Engineer: The target is a winged helix-turn-helix domain-containing protein from Pseudomonadota, possibly just one domain of it. The site combines helical surfaces with the N-terminus and a loop.

Target sequence: MNTRLHLARARRAWPILVRAAARRSPLTYGELTAKMGLHWRAAGWFLGVIQRHCAASGEPRLQAFAVNKQTRRPGKGYAGKRGARAHEKELDRVRAHRWSKKAPF

Starting nanobody: EVQLVESGGGLVQPGRSLTLSCAASGFIFHSYAMGWYRQAPGKQRELVAAIAYNAGEYADSVKGRFTISRDNAKNSIYLQMNSLRPEDTALYYCARLVLGDKWRADVWGQGTQVTVSS

The predicted pose of the binder on its target:
């Protein structure tokens, strides 16, 4: 199993999520992957890359802006608390943070 | 101290199922990719399944038969192994994965033995 594909996809997803945060508009996993020309199942791996980076760097969880279509909250793979109130607080932290426009990895 | 502790191995007949568990401690579990490796006698250790976020990825030899899952509340990953074959006999290791050109394990468990025999 080679991570190069997942890393490249994470680099593409990063600016999309930064723009979603700037627009205050979370994307569903389907919307995010559609913007990338990918099937929705692809999101877990590249979101895992983003999630690991944000944890290591001490930054807010940028991946909080990728959500399940039906719940409008992150799915089971999300490292933060998934309750609605906790998610809204994390969205606020992400929106307030100054992000690199290009993926820092 | 970072620890990974595997359990659930055993002796089973071909065609049967086993579930392996790995309990993690000492690190921020849910932000890491995690994996299951195996090492059969005389062979190199190979990545069998990996999980990042909510997505599993599998070696071709186990695809469709094995399922990796995680429970972030319990700091655990699991490997459901169905339709076991004699060639699945190996020492199975839980690993914490880090990014590189390929997945690389930086923390290992001690392993749990799975033996598939008549």
């Amino acid at each position: 199993m080679n991570t190069r594909l997942h890393l490249a996809r994470a680099r593409r997803a990063w600016p999309i999520l930064v723009r979603a945060a700037a627009r205050r508009s979370p994307l569903t996993y389907g919307e995010l992957t559609a913007k990338m020309g990918l099937h929705w199942r692809a999101a877990g791996w590249f979101l895992g890359v983003i999630q690991r980076h944000c944890a290591a760097s001490g930054e807010p969880r940028l991946q909080a802006f990728a959500v399940n279509k039906q719940t409008r909250r992150p799915g089971k793979g999300y490292a933060g608390k998934r309750g609605a109130r906790a998610h809204e607080k994390e969205l606020d932290r992400v929106r307030a943070h100054r992000w690199s426009k290009k993926a820092p990895f | 101290e970072v620890q990974l502790v595997e359990s659930g191995g055993g002796l089973v007949q071909p065609g049967r199922s086993l579930t392996l568990s790995c309990a993690a401690s000492g690190f921020i579990f849910h932000s890491y990719a995690m994996g299951w490796y195996r090492q059969a006698p005389g062979k190199q250790r190979e990545l069998v399944a990996a999980i990042a976020y909510n997505a599993g990825e599998y070696a071709d030899s186990v695809k469709g038969r094995f399922t990796i899952s995680r429970d972030n509340a319990k700091n655990s990953i699991y490997l459901q192994m169905n339709s076991l074959r004699p060639e699945d006999t190996a020492l199975y290791y839980c690993a914490r994965l880090v990014l590189g050109d390929k997945w690389r394990a930086d923390v290992w468990g001690q392993g749990t033995q799975v033996t598939v025999s008549s």

Analyst: All structures and binding outcomes here are computed predictions, not experimental measurements. Numbering runs sequentially along each chain, without an antibody scheme. Each step tests one binder mutation against the baseline, the best design so far.

Engineer: What does Y53V do in CDR2?

Analyst: Predicted affinity falls sharply. The tyrosine hydrogen-bonds to target Y29 and lies against G44, L47, G48, Q51, G77 and Y78. Glycines leave backbone exposed, making a good seat for a flat ring. Valine probably cannot span that surface, and the variant has no reliable pose.

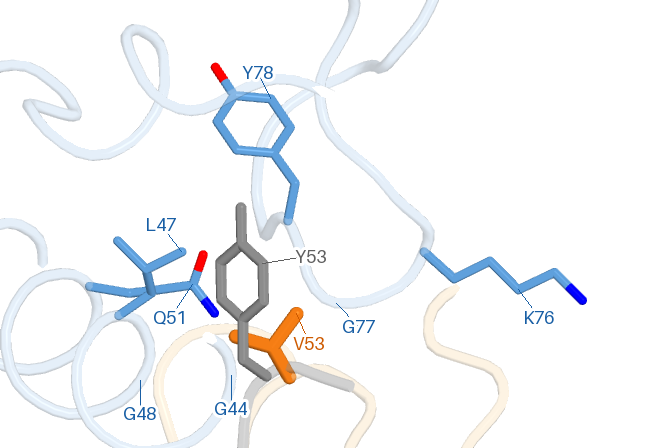
Y53V overlaid on the baseline pose near target G44, G48 and Y78, with the old side chain gray, the new one orange and target residues blue. Throughout, dashed lines are the polar contacts of just the one model drawn; the discussion ignores those that don't recur across predictions.

Engineer: And E57L, also in CDR2?

Analyst: It ranks far lower. Glutamate rests against target M1 and W45 and hydrogen-bonds to H6. Leucine's side chain cannot make that bond, which may be why the binder's placement becomes uncertain.

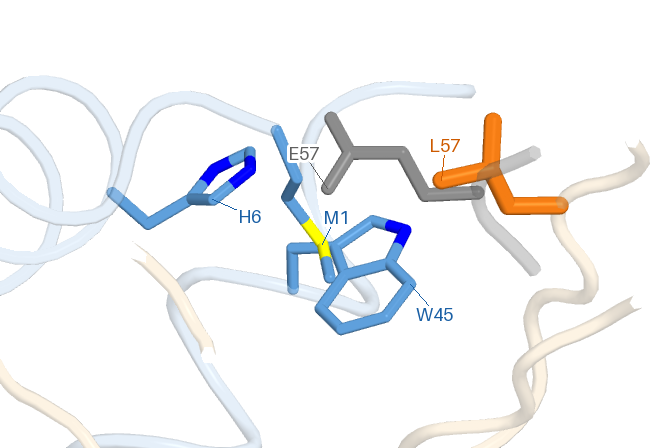
E57L beside target M1, H6 and W45.

Engineer: How does Y53T fare?

Analyst: It comes out behind in the prediction, without a dependable pose. Threonine keeps a hydroxyl, but presumably lacks the reach to bond with target Y29 or cover the ring's footprint.

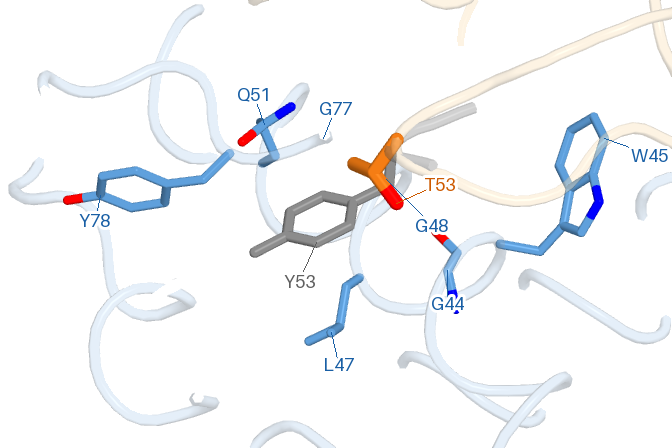
Y53T overlaid on the baseline pose near target G44, G48 and Q51.

Engineer: What about Y32N in CDR1?

Analyst: Predicted binding is much weaker. The tyrosine leans on target R52, and aromatic rings pair well with arginine's flat, charged end. Asparagine offers much less surface, though its own contacts cannot be assigned.

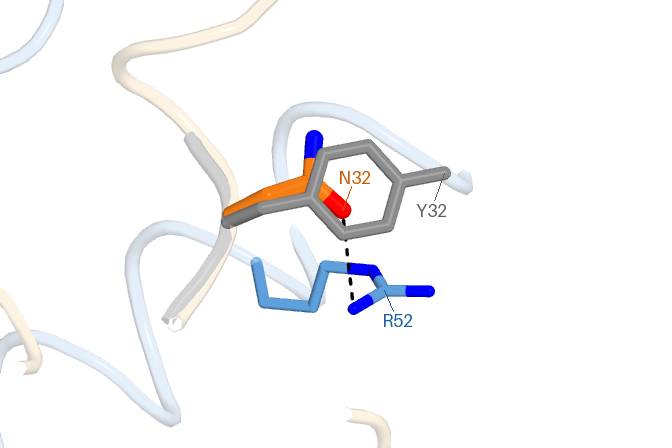
Y32N next to target R52.

Engineer: And L99D in CDR3?

Analyst: That is predicted to be strongly deleterious. Leucine only grazes target T3, L7 and V49, yet aspartate leaves no convincing complex. A charge beside this largely nonpolar patch may be costly.

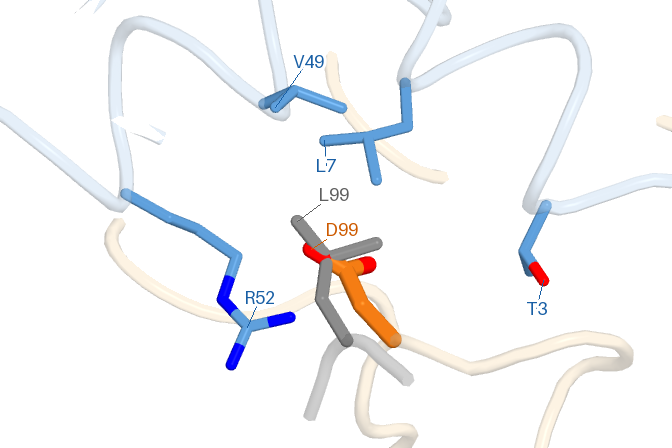
L99D among target T3, L7, V49 and R52.

Engineer: What happens with Y53P?

Analyst: It ranks far lower, with the pose unresolved. Proline supplies neither the aromatic face nor the hydroxyl for target Y29, and it may also distort CDR2.

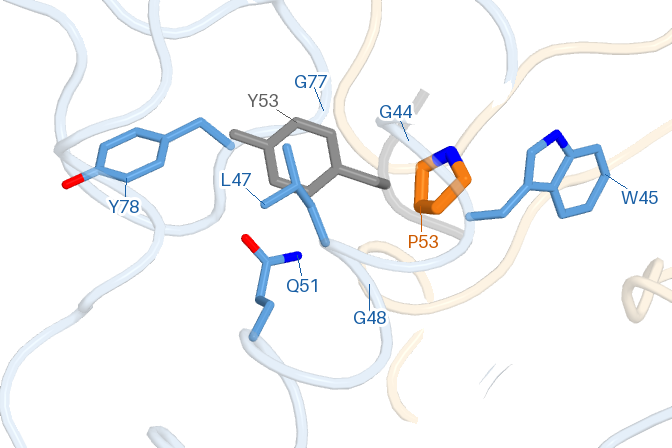
Y53P near target G44, W45, G48 and Y78.

Engineer: How about A59M in CDR2?

Analyst: Predicted affinity falls. Alanine just brushes target M1. Methionine might crowd that edge, but without a trustworthy pose the contacts offer no clear explanation.

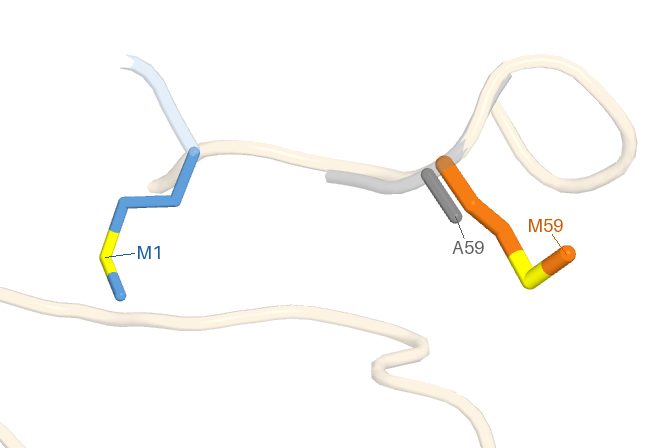
A59M beside target M1.

Engineer: And Y53M?

Analyst: Predicted binding is weaker, and the docking is uncertain. Methionine is long and nonpolar, but that apparently does not replace a ring against the target's glycines and a hydrogen bond to its Y29.

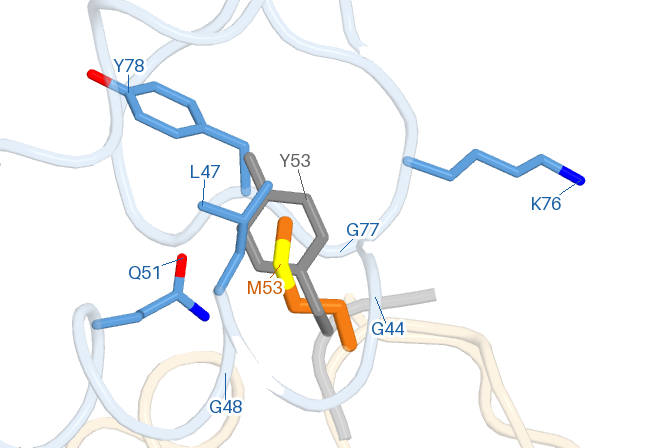
Y53M near target L47, G48, G77 and Y78.

Engineer: What does D101P do in CDR3?

Analyst: Predicted affinity rises, and this becomes the baseline. Aspartate and proline both hydrogen-bond to target T3 through the backbone, so that contact needs no acidic side chain. Proline may stiffen the loop in a suitable shape.

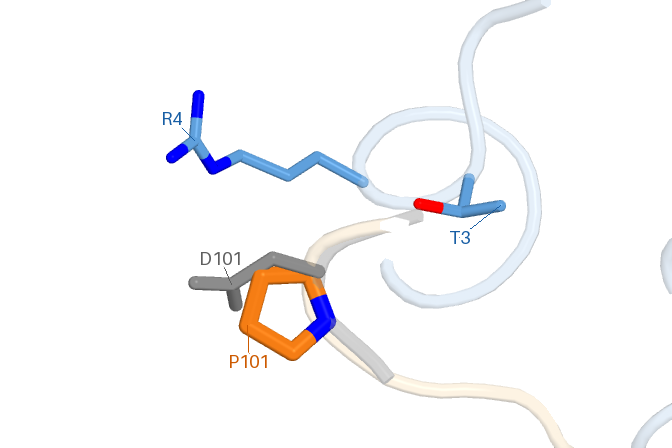
D101P beside target T3 and R4.

Engineer: With P101 in place, what about L99N?

Analyst: It comes out far behind in the prediction. Leucine now sits against target V49, whereas asparagine yields no settled pose. Taken with L99D, this suggests the trouble is lost nonpolar character, beyond charge alone.

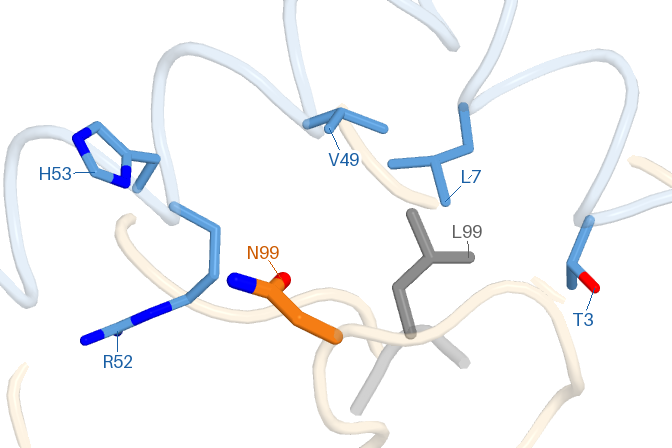
L99N overlaid on the baseline pose near target T3, L7 and V49.

Engineer: And E57Y?

Analyst: Predicted affinity drops steeply. Glutamate fits against target M1, H6 and W45 while bonding to H6, but the tyrosine variant cannot be placed reliably. Like leucine, tyrosine lacks the carboxylate that this spot seems to favor.

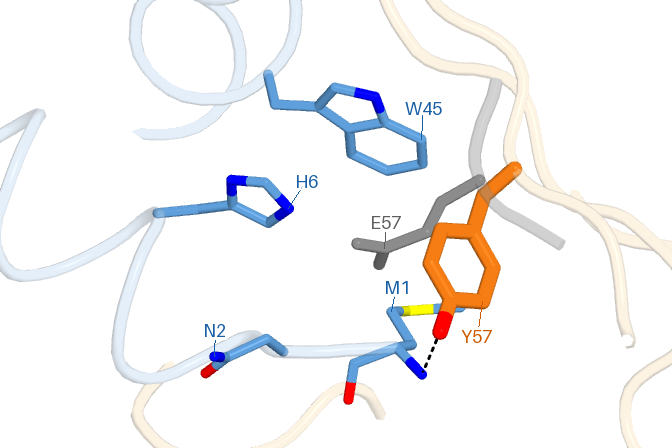
E57Y among target M1, N2, H6 and W45.

Engineer: How does A55M fare in CDR2?

Analyst: It is predicted to be strongly deleterious. Alanine nestles against target G44 and W45, where a longer side chain is probably hard to accommodate. No clear binding arrangement emerges.

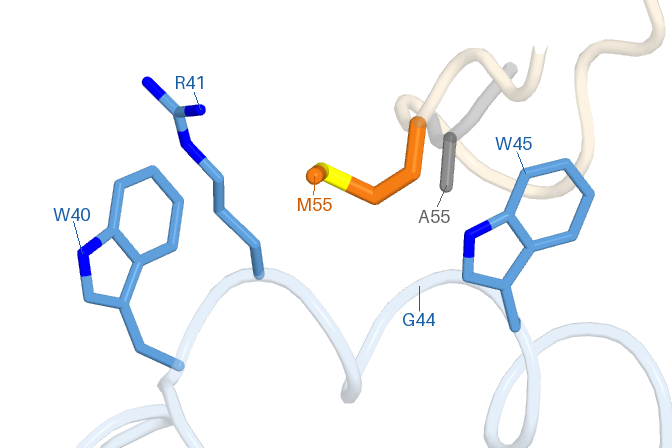
A55M near target W40, R41, G44 and W45.

Engineer: What about Y53N?

Analyst: Predicted binding is much weaker, and the pose is in doubt. Asparagine can form hydrogen bonds, but is probably too short to reach target Y29 and too small to cover the surface around G48.

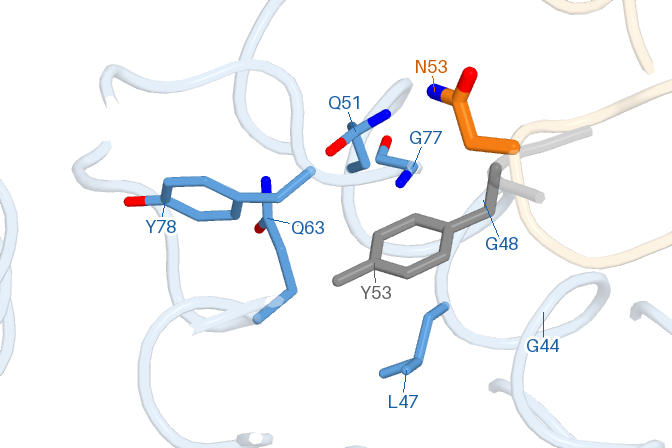
Y53N overlaid on the baseline pose near target G48, Q51, Q63 and Y78.

Engineer: And Y58L in CDR2?

Analyst: It ranks lower. Either residue only skims target M1, but the backbone bond from binder P101 to target T3 disappears. The effect may be indirect, with tyrosine supporting the binder's shape or orientation.

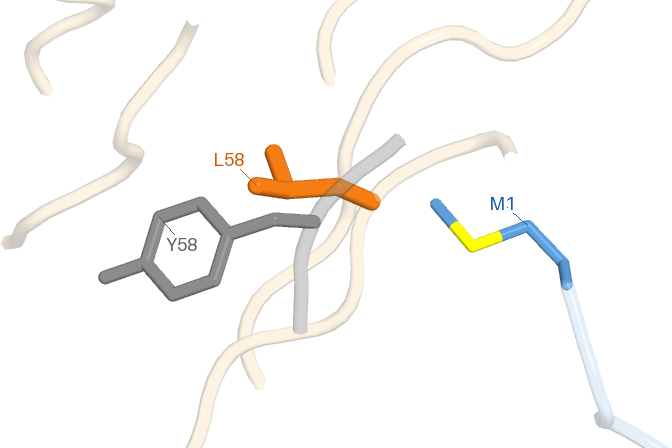
Y58L beside target M1.

Engineer: What does H30S do in CDR1?

Analyst: Predicted affinity rises sharply, so S30 joins P101 in the baseline. Like histidine, serine touches target A79 and hydrogen-bonds to its backbone, while its own backbone bonds to target Q51. The unchanged contacts do not explain the gain, though a smaller residue might make them with less strain.

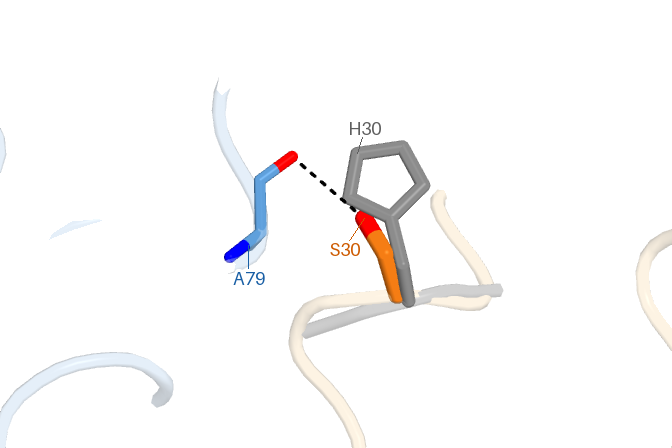
H30S next to target A79.

Engineer: And its neighbor, S31L?

Analyst: That ranks far lower. Serine hydrogen-bonds to target R52, and leucine replaces its hydroxyl with nonpolar bulk. This plausibly accounts for the lack of a credible pose.

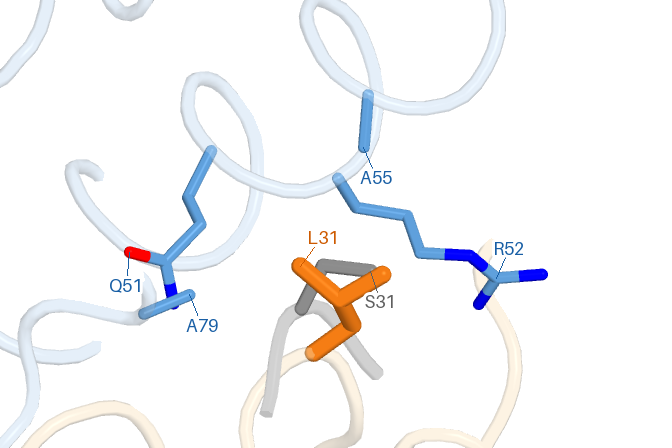
S31L among target Q51, R52, A55 and A79.

Engineer: How does A55M fare on this baseline?

Analyst: It comes out behind in the prediction. This time methionine is placed, keeping alanine's contacts with target G44 and W45. Elsewhere, binder L99 gains contact with target T3 and L7, and the backbone of binder K102 bonds to T3, but binder A50 loses target W45. The extra bulk seems to shift the interface, and the added contacts do not compensate.

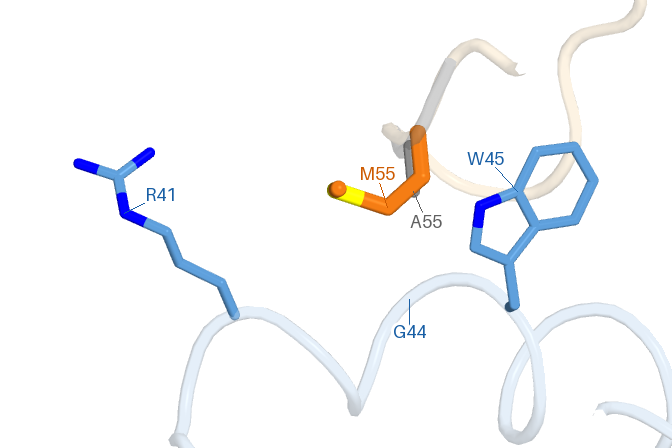
A55M near target R41, G44 and W45.

Engineer: What about W103I in CDR3?

Analyst: Predicted binding is stronger, and the mutation is kept. Tryptophan touches target T3 and W45, whereas isoleucine touches M1 and T3. Binder Y32 also gains a hydrogen bond to target R52. A smaller nonpolar side chain may let the binder settle more comfortably against the target's N-terminus.

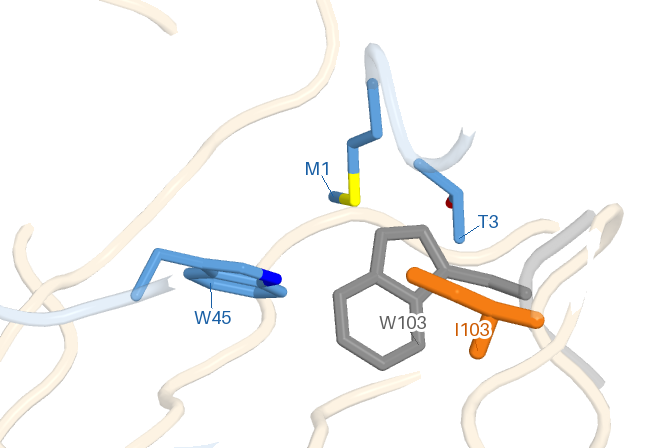
W103I among target M1, T3 and W45.

Engineer: Which design ranks highest overall?

Analyst: The one carrying H30S, D101P and W103I. It ranks far above the start, and its interface is predicted with confidence.

Final sequence: EVQLVESGGGLVQPGRSLTLSCAASGFIFSSYAMGWYRQAPGKQRELVAAIAYNAGEYADSVKGRFTISRDNAKNSIYLQMNSLRPEDTALYYCARLVLGPKIRADVWGQGTQVTVSS

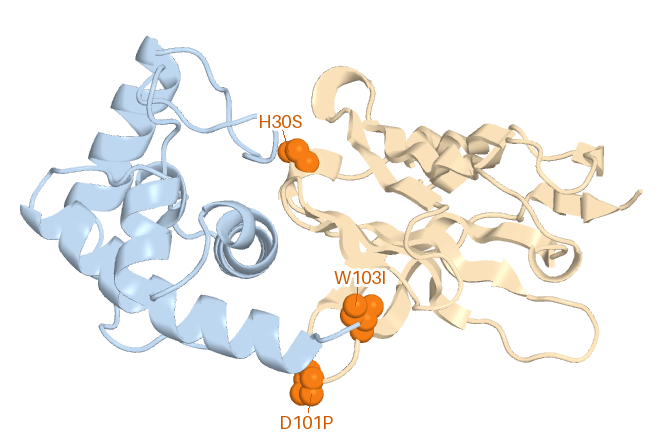
The whole final complex, with the target pale blue, the binder pale orange and the side chains changed by H30S, D101P and W103I as orange spheres.

Engineer: So what does this target want from a binder?

Analyst: In CDR2, the predictions favor tyrosine at 53, covering the target's glycine-rich surface and bonding to its Y29. They also favor glutamate at 57, which in the final design bonds to target H6 and the backbone of N2. Small alanines at binder positions 50, 52 and 55 lie against target W45, although only 55 is varied here.

In CDR1, they favor serines at 30 and 31, bonding to the target's A79 backbone and R52 respectively, with tyrosine at 32 also engaging R52. In CDR3, they favor leucine at 99 against target V49, proline at 101, and isoleucine at 103 against target M1 and T3.

On the binder, the predictions argue against replacing the rings at 32, 53 or 58, removing the hydrogen-bonding groups at 31 or 57, making 99 polar, or lengthening 55 or 59 to methionine.